Reading an antibody interface on arsenate reductase, one mutation at a time

Our target today is arsenate reductase (glutaredoxin), or possibly one domain of it, and our binder is an antibody Fv, a heavy chain paired with a light chain. Nothing in this talk has been made or tested at the bench: the structures are computed, and every effect on binding is a prediction. Residues are numbered straight along each chain as shown, not by an antibody numbering scheme.

The target chain reads: MELEAVAKALKELGHPTRLSIYKSVVKAGYQGIAVGGLQEQLDIPGSTLSHHIASLASAGLISQRREGRTLYCVAEYQCLEGVIGFLQAECCADEKCQ

The starting design, heavy chain then light chain, reads: VH: EVQLEQSGAELMKPGASVKISCKATGYSITEDSIEWIKQRPGHSLEWIGEINVKYGKIYYNEKVKGKVTFTADASSNTAYMQLSSLTSEDSAVYYCARFEYEDSYWGQGTTLTVSS VL: DIELTQSPATLSVTPGDSVSLSCRASQSISDDLHWYQQKSHESPRLLIKYASDRLSGIPSRFSGSGSGTDFTLSINSVETEDFGVYFCQQMYDTPITFGGGTKLDIK

Backbone model:
Amino acid sequence: MELEAVAKALKELGHPTRLSIYKSVVKAGYQGIAVGGLQEQLDIPGSTLSHHIASLASAGLISQRREGRTLYCVAEYQCLEGVIGFLQAECCADEKCQ
Amino acid sequence: EVQLEQSGAELMKPGASVKISCKATGYSITEDSIEWIKQRPGHSLEWIGEINVKYGKIYYNEKVKGKVTFTADASSNTAYMQLSSLTSEDSAVYYCARFEYEDSYWGQGTTLTVSS
Amino acid sequence: DIELTQSPATLSVTPGDSVSLSCRASQSISDDLHWYQQKSHESPRLLIKYASDRLSGIPSRFSGSGSGTDFTLSINSVETEDFGVYFCQQMYDTPITFGGGTKLDIK
Repeated sequence: MELEAVAKALKELGHPTRLSIYKSVVKAGYQGIAVGGLQEQLDIPGSTLSHHIASLASAGLISQRREGRTLYCVAEYQCLEGVIGFLQAECCADEKCQ
Repeated sequence: EVQLEQSGAELMKPGASVKISCKATGYSITEDSIEWIKQRPGHSLEWIGEINVKYGKIYYNEKVKGKVTFTADASSNTAYMQLSSLTSEDSAVYYCARFEYEDSYWGQGTTLTVSS
Repeated sequence: DIELTQSPATLSVTPGDSVSLSCRASQSISDDLHWYQQKSHESPRLLIKYASDRLSGIPSRFSGSGSGTDFTLSINSVETEDFGVYFCQQMYDTPITFGGGTKLDIK
């Protein structure tokens, strides 16, 4: 992943509410979690939830899938792995790391 | 074509209560949240709170706790905001709104005048 | 609550002038800031979302910039239909809050 893409993802995750949403979406796996289920778990206003979902989606951290009348949030696990991999790359390269 | 149509202007005396309606067309109020916003003359917009009919959740700004009550009637596709114990500080234009990712949709506003 | 301070309170210009409107947040709000226009006797109209994302149908003379605490709405070559009040809004935290507004008047 490129530095600017990683920086964007980390910027969006640097908000406690967005981080909580993201953790719930990641935990749900490939089936995702319904937006209504997120609101129930987090107990935040629906307009605020929609705002934060859009922020996470703009960074490529989540996507949305519609099934009938239900909208699901699904984690983009390749983006998650890319961010983690970027942070871990060259760990202690100038010195031995434990 | 999402539209929010609010009830007409109200002239009230201090101490009374008033109920402002917001009728939605082009979607069901059970599909999304309705926001309520206050604008006093010469002041900024103030978020009053939100009602989510689908999940039975209501959120009030702490500054209006005890002043305001949100209700809704799914059969008439209408949301309501009741203001109690009116004072001159409650004189304002009140908006209902729907905040979406792509845009925001606002009612035309309801002017409330509270005078003795 | 997050305070948004807009300046100037009033800006008098001639059509064709270019202007910049300021919004300052009391804490970092990343780019979680939106801009609205409100004309006399009308409801607010969303112009810019997430500091810089202009909505479809909004003229290209409107642009937004900034992040963190300092945000700017720019209008290049003001037209007569642009006069009105401009508000910033943050959605970083609940409660949602708005700035005090900047009135754009004809000179």

Let me show you how this design sits. The heavy chain covers a stretch of the target from Gly36 through Ala54. Its second loop does much of the work: heavy Glu50 hydrogen-bonds to target Ser47 and to the backbone of Gly46 and Ser47, heavy Asn52 reaches target Gln39, heavy Lys57 pairs with target Asp43, and heavy Tyr59 lies against target Asp43, Ile44 and Pro45. In the third loop, heavy Phe99 rests on target Ser47. The light chain takes the other side. Light Asp31 and Asp32 form salt bridges with target Lys11 and Arg18, light Tyr50 and His34 hold target His51, and light Tyr92 meets target His15. This is our first template, and each design that follows changes whatever the template is at that moment.

The first design carries three mutations: heavy Phe99 to Tyr, light Tyr92 to Met and light Asp93 to Glu. Following these, the target is predicted to be bound far worse than by the template, which stays. In the template, heavy Phe99 covers target Ser47, light Tyr92 packs on target His15 and bonds to it through its backbone, and light Asp93 only grazes that histidine. The new model gives no trustworthy placement, so we can't say what the new side chains do. Losing the aromatic ring beside His15 may contribute, but the three changes are not separated.

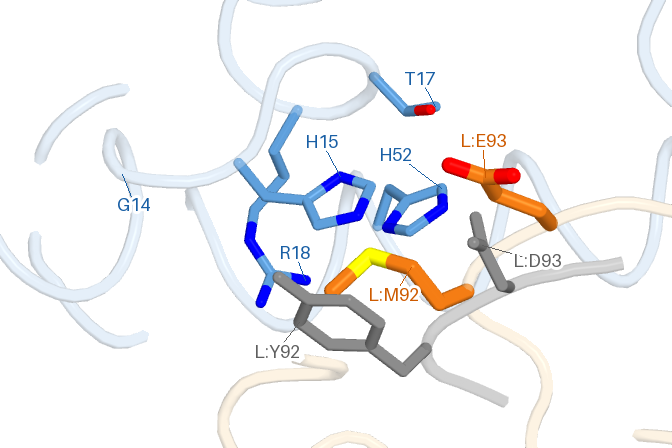
Light Tyr92 to Met and light Asp93 to Glu, with the old side chains in gray, the new ones in orange and target residues including His15, Arg18 and His52 in blue. These views use one predicted model apiece and draw its polar contacts as dashes; a bond that most other predictions lack is treated as absent in the text.

Next, a single mutation in the third light loop: light Thr94 to Ser. On the matter of this change, binding is predicted to suffer, and the template stays. Threonine lightly touches target Pro45 and Thr48; serine keeps only the touch on Pro45. Serine is smaller by one methyl group, which may explain the lost contact. Across the interface, heavy Tyr55 also loses its hydrogen bond to the backbone of target Gly36, and the local contacts don't tell us why.

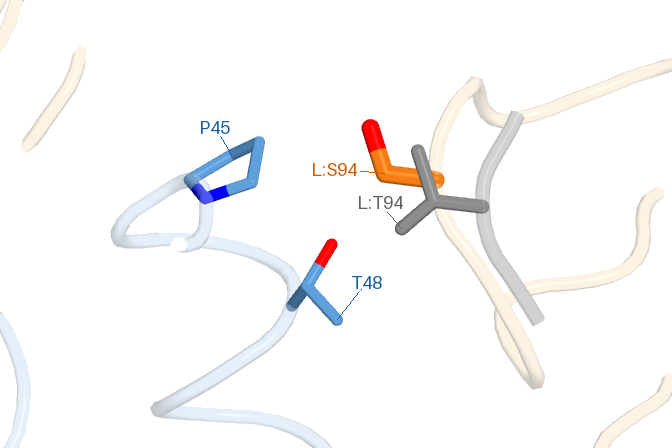
Light Thr94 to Ser, near target Pro45 and Thr48.

Now the third heavy loop again, with heavy Phe99 to Gly alone. Introducing glycine into the binder raises its predicted affinity for the target, and this design becomes the template. That may surprise you, since the ring's packing on target Ser47 shrinks to a light touch, and heavy Tyr101 lets go of target Ala54. But the neighbor, heavy Glu100, now packs on target Gly46 and Ser50 and bonds to Ser50 through its backbone. Perhaps the smaller residue lets the loop settle closer; that is an inference.

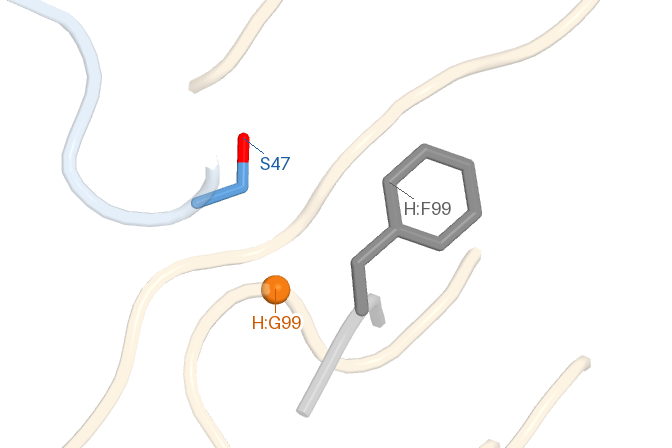
Heavy Phe99 to Gly, beside target Ser47.

On this new template come heavy Glu31 to Thr, heavy Glu35 to Tyr and light Asp32 to Asn. Under these mutations, binding to the target is predicted to be far worse, so the template holds. Before the change, heavy Glu31 forms a salt bridge with target Arg69, heavy Glu35 hydrogen-bonds to target Ser47, and light Asp32 pairs with target Arg18 while also holding His51. Afterward the model has no dependable pose. All three replacements give up a negative charge, and two of those charges face arginines, which plausibly hurts.

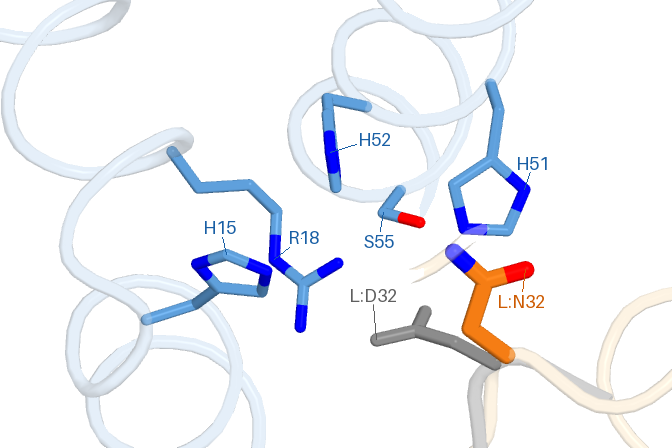
Light Asp32 to Asn, the variant laid onto the earlier design's pose, near target Arg18 and His51.

The next design combines heavy Glu50 to Asp, light Asp32 to Gly and light Tyr92 to Phe. Following these, the target is predicted to be bound worse than by the template, which we keep. The whole pose shifts. Heavy Asp50 still reaches the backbone of target Gly46 but loses Ser47, and picks up Gln39 instead. Light Gly32 has no side chain to meet target Arg18, and only its backbone bonds to His51. Light Phe92 still packs on His15 and spreads to His51 and His52. The missing charge opposite Arg18 is one likely cost, though the blame is shared among three changes.

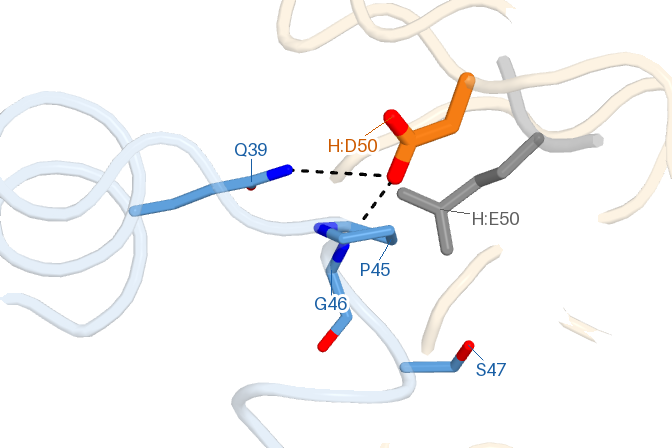
Heavy Glu50 to Asp, near target Gln39, Pro45, Gly46 and Ser47.

Here is another trio: heavy Asn52 to Arg, heavy Tyr55 to Asn and light Met91 to Ser. On the matter of these mutations, binding is predicted to suffer badly, and the template is unchanged. In the template, heavy Asn52 hydrogen-bonds to target Gln39, heavy Tyr55 packs on Gly36, and light Met91 fills space against Ser47 and His51. No reliable pose emerges for the variant. Tyrosine and methionine both give way to smaller, more polar side chains, so lost packing is a fair suspicion, not a finding.

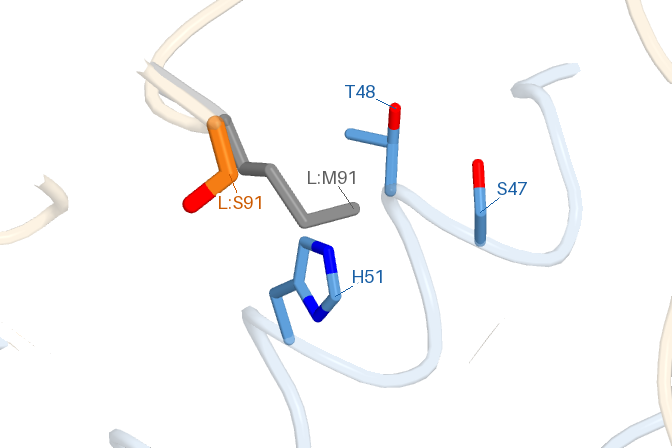
Light Met91 to Ser, near target Ser47, Thr48 and His51.

Glutamine now enters at three positions: heavy Ser33, heavy Glu35 and light Tyr50. Introducing these into the binder lowers its predicted affinity for the target, and the template stays. Heavy Gln33 actually gains contact with target Gly46, and heavy Gln35 keeps its bond and packing on Ser47. Light Gln50, however, leaves His51 for a hydrogen bond to Ser55, and heavy Glu100 loses its contacts with Gly46 and Ser50. Giving up an aromatic ring against His51 may be part of the cost.

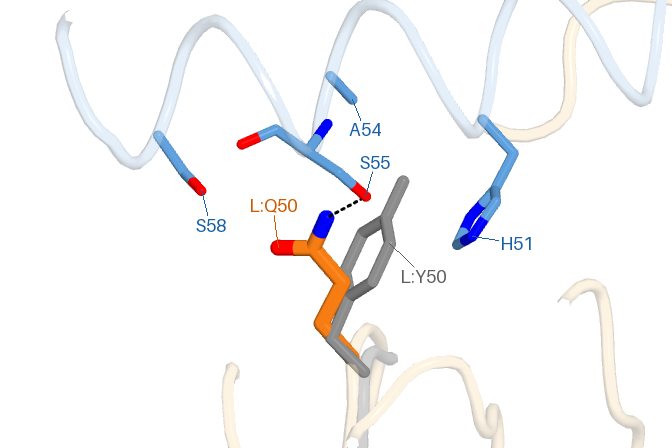
Light Tyr50 to Gln, near target His51, Ala54 and Ser55.

Next come heavy Glu31 to Pro, heavy Tyr59 to Ile and heavy Gly99 to Ala. Under these mutations, binding to the target is predicted to be far worse, and the template survives. Heavy Pro31 finds no steady partner, so the salt bridge with target Arg69 is gone. Heavy Ile59 still packs on Ile44 and Pro45 but drops its hydrogen bonds to Asp43 and to the backbone of Ile44. Heavy Ala99 does pack on Ser47. The likely trouble is that proline and isoleucine offer no charged or polar side chain to replace what was there.

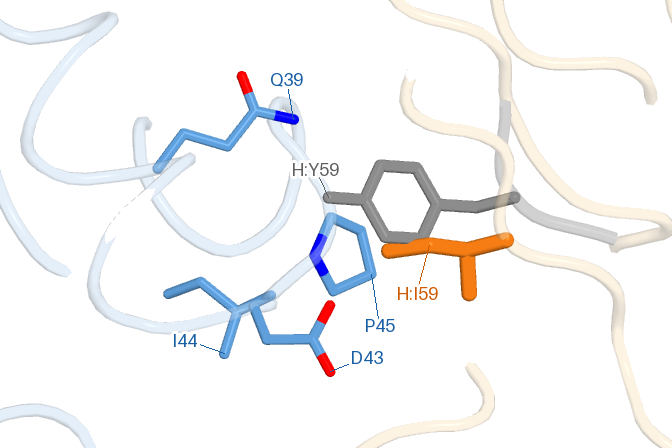
Heavy Tyr59 to Ile, near target Asp43, Ile44 and Pro45.

Light Thr94 to Ser comes back, alone again, but now with glycine at heavy 99. Following it, the target is predicted to be bound about as well as by the template, which remains in place. Threonine packs on target Pro45; serine touches Pro45 and Thr48 only lightly. The same mutation looked harmful on the starting design, so its effect seems to depend on its surroundings, and these contacts don't say how.

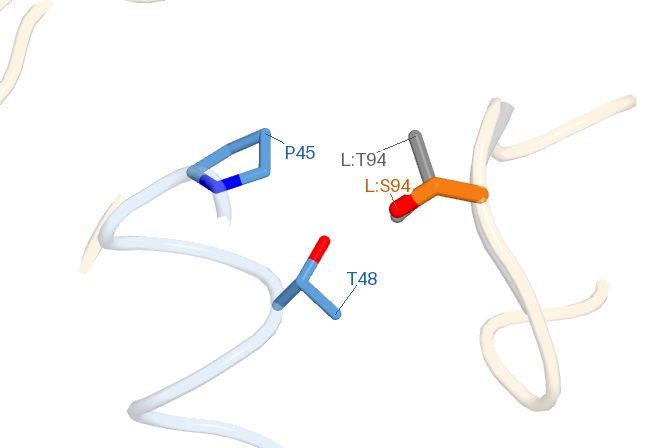
Light Thr94 to Ser on the later template, near target Pro45 and Thr48.

Three more mutations follow: heavy Tyr55 to Arg, light Tyr50 to Trp and light Tyr92 to Thr. On the matter of this set, binding is predicted to suffer, and the template stays. Yet heavy Arg55 keeps Gly36 and gains a hydrogen bond to target Gln39, and light Thr92 still bonds to His15 through its backbone. Light Trp50 packs on His51 and Ala54 but loses both hydrogen bonds at His51. So a ring alone may not be enough at light 50; tyrosine's hydroxyl seems to matter too.

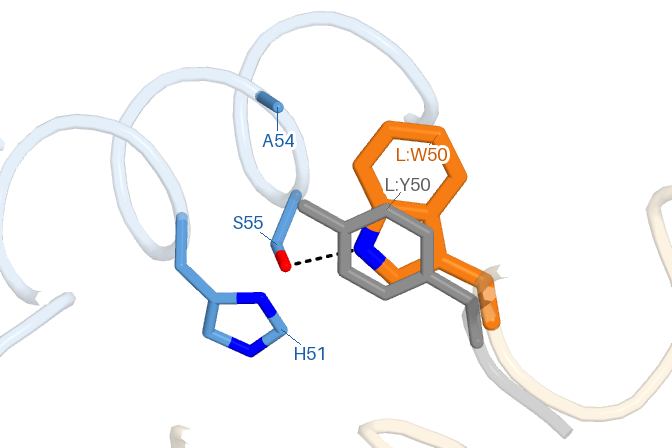
Light Tyr50 to Trp, near target His51, Ala54 and Ser55.

The same light position changes again in heavy Glu31 to Asp, heavy Tyr55 to His and light Tyr50 to Leu. Introducing these mutations lowers the binder's predicted affinity for the target, and we keep the template. Heavy Asp31 holds its salt bridge with target Arg69, and heavy His55 still packs on Gly36. Light Leu50 abandons His51 altogether and packs on Ala54 and Ser55. Leucine can't hydrogen-bond through its side chain, which fits the loss, though the other two changes may share in it.

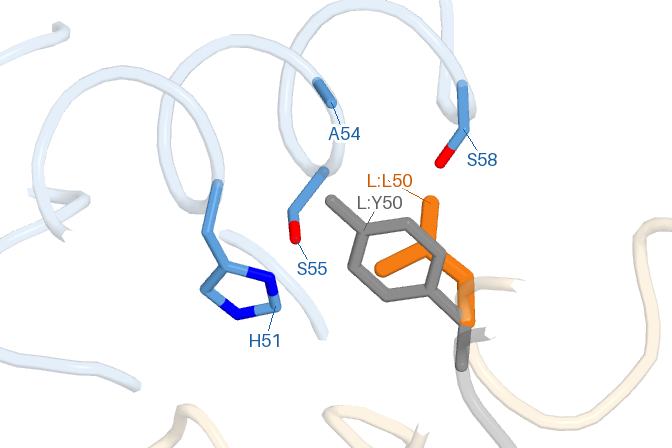
Light Tyr50 to Leu, near target His51, Ala54 and Ser55.

Now one conservative swap in the second heavy loop, heavy Lys54 to Arg. Under this mutation, binding to the target is predicted to be essentially unaffected, and the template is retained. Lysine only brushes target Arg69 and Thr70. Arginine hydrogen-bonds to the backbone of Arg69, but also brings its positive charge close to that residue's own. A gain and a cost may roughly cancel.

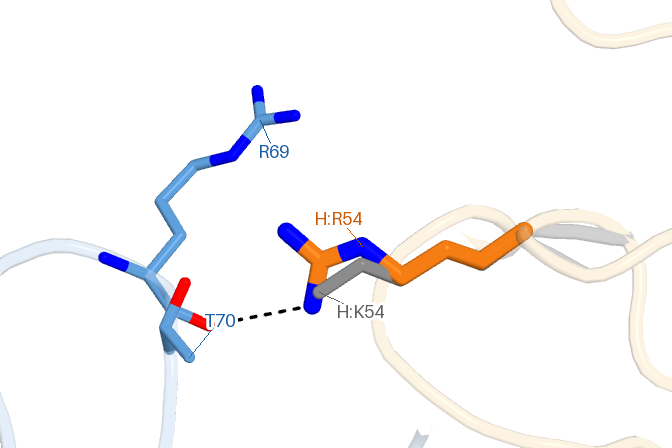
Heavy Lys54 to Arg, near target Arg69 and Thr70.

That arginine returns in company: heavy Lys54 to Arg, heavy Glu100 to Leu and light Asp32 to Pro. Following these, the target is predicted to be bound far worse than by the template, which stays. Arginine at heavy 54 was neutral alone, so suspicion falls on the other two. Heavy Glu100 packs on target Gly46 and Ser50, and light Asp32 pairs with Arg18; the variant yields no pose we can trust. Proline can't supply the charge that faces Arg18, a plausible part of the loss.

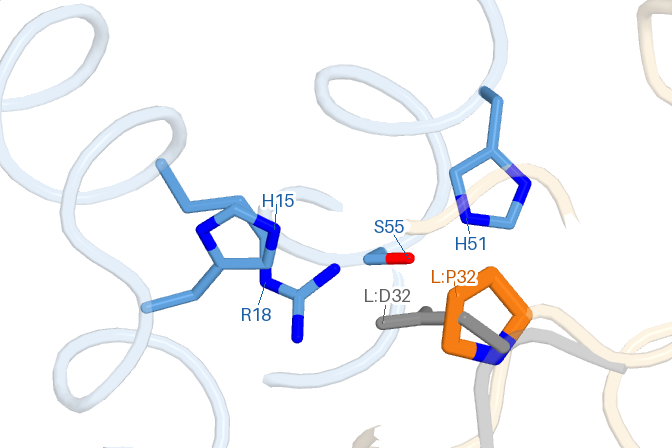
Light Asp32 to Pro, the variant laid onto the earlier design's pose, near target Arg18 and His51.

The next design has heavy Glu100 to Gln, light Met91 to Tyr and light Tyr92 to Met. On the matter of these mutations, binding is predicted to suffer badly, and the template does not move. Light Met91 sits against target Ser47 and His51, and light Tyr92 against His15, so the two light changes set a bulkier residue on one spot and remove the ring from the other. That may upset the fit, but again the model settles on no clear arrangement.

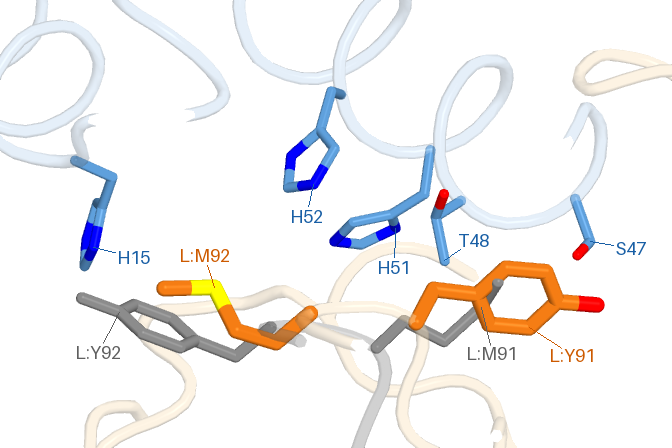
Light Met91 to Tyr and light Tyr92 to Met, near target His15, Ser47 and His51.

Then heavy Asn52 to Lys, heavy Gly99 to Pro and light Tyr50 to His. Introducing them into the binder greatly lowers its predicted affinity for the target, so the template stands. Much survives on paper: heavy Lys52 still bonds to target Gln39, heavy Pro99 packs on Gly46 and Ser47, and light His50 still holds His51. But heavy Tyr55 loses Gly36, and heavy Glu100 loses its packing on Gly46 and Ser50. Rigid proline may disturb the third heavy loop; the size of the drop is not otherwise explained.

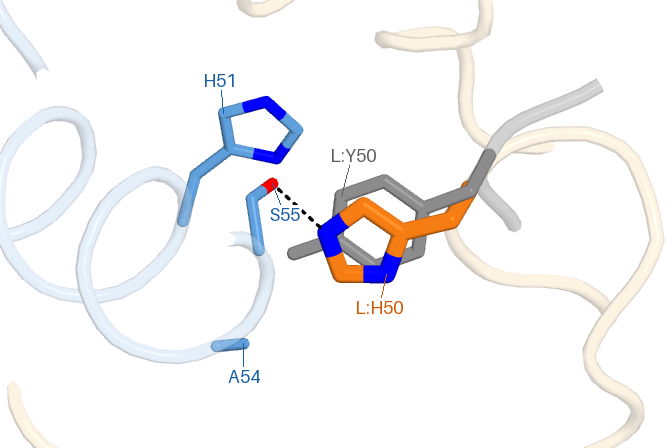
Light Tyr50 to His, near target His51, Ala54 and Ser55.

Two familiar mutations now join a new one: heavy Lys54 to Arg, light Thr94 to Ser and light Pro95 to Lys. Under this set, binding to the target is predicted to be better, and the design becomes the template. The contacts hardly account for it. Heavy Arg54 and light Ser94 touch the target only lightly, and light Lys95 has no steady contact at all. The first two were each about neutral alone on this template, so the gain may come from lysine or from the combination; no design separates them.

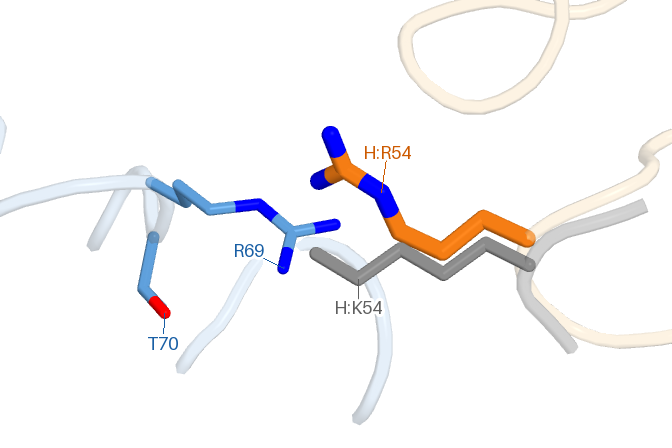
Heavy Lys54 to Arg in the combined design, near target Arg69 and Thr70.

On that template, the third heavy loop takes three mutations: heavy Gly99 to Phe, heavy Glu100 to Asp and heavy Glu102 to Gly. Following these, the target is predicted to be bound better than by the template, and this design takes its place. Heavy Phe99 packs on target Ser47 again. Heavy Asp100 only grazes Ser50, but heavy Tyr101 now packs there and bonds to it through its backbone. Heavy Gly102 touches nothing steadily. The shorter acid may leave room for the tyrosine, though the credit belongs to the set.

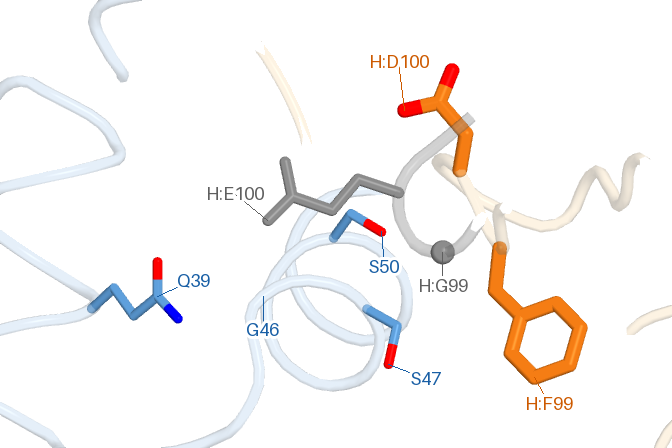
Heavy Gly99 to Phe and heavy Glu100 to Asp, near target Gln39, Gly46, Ser47 and Ser50.

That last design is the overall best, and it is predicted to bind far better than the start. Phenylalanine is back at heavy 99, so the lasting differences are heavy Arg54, Asp100 and Gly102, and light Ser94 and Lys95.

The final design, heavy chain then light chain, reads: VH: EVQLEQSGAELMKPGASVKISCKATGYSITEDSIEWIKQRPGHSLEWIGEINVRYGKIYYNEKVKGKVTFTADASSNTAYMQLSSLTSEDSAVYYCARFDYGDSYWGQGTTLTVSS VL: DIELTQSPATLSVTPGDSVSLSCRASQSISDDLHWYQQKSHESPRLLIKYASDRLSGIPSRFSGSGSGTDFTLSINSVETEDFGVYFCQQMYDSKITFGGGTKLDIK

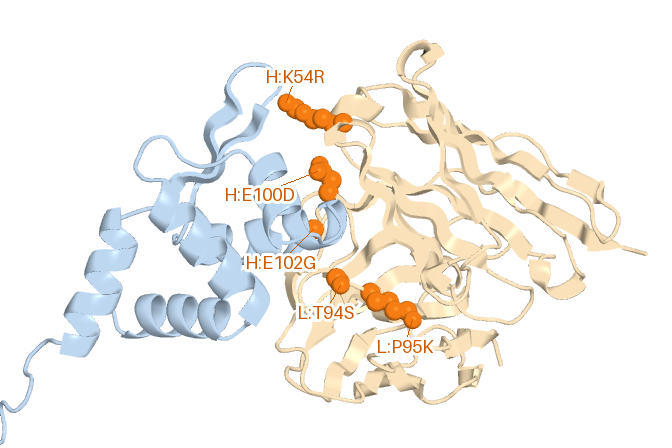
The whole final complex, target in pale blue and binder in pale orange, with the side chains that differ from the start as orange spheres.

So what does this target want from a binder? The predictions favor acids facing its basic residues: heavy Glu31 at target Arg69, light Asp31 at Lys11, and light Asp32 at Arg18. Every design that replaces light Asp32 fares worse, though always alongside other changes. They favor tyrosine at light 50, able both to pack and to hydrogen-bond at His51; glutamine, tryptophan, leucine and histidine there all appear in losing sets. Light Met91 and Tyr92 are best left alone on the same evidence. In the heavy chain, keep the polar, hydrogen-bonding Glu35, Glu50 and Asn52 around target Ser47 and Gln39, and keep Tyr59, which both packs and hydrogen-bonds near Asp43 to Pro45.

The third heavy loop needs more care. At heavy 99, both glycine and phenylalanine can serve, depending on their neighbors, while tyrosine, alanine and proline appear only in losing sets. At heavy 100, aspartate belongs to the best design, whereas leucine and glutamine sit in poor ones. Heavy 54 accepts lysine or arginine, and light 94 depends on context. What to avoid, then, is removing charge opposite the target's arginines, or trading away side chains that both pack and hydrogen-bond. Since most of these mutations came in groups, treat each lesson as a lead to test singly.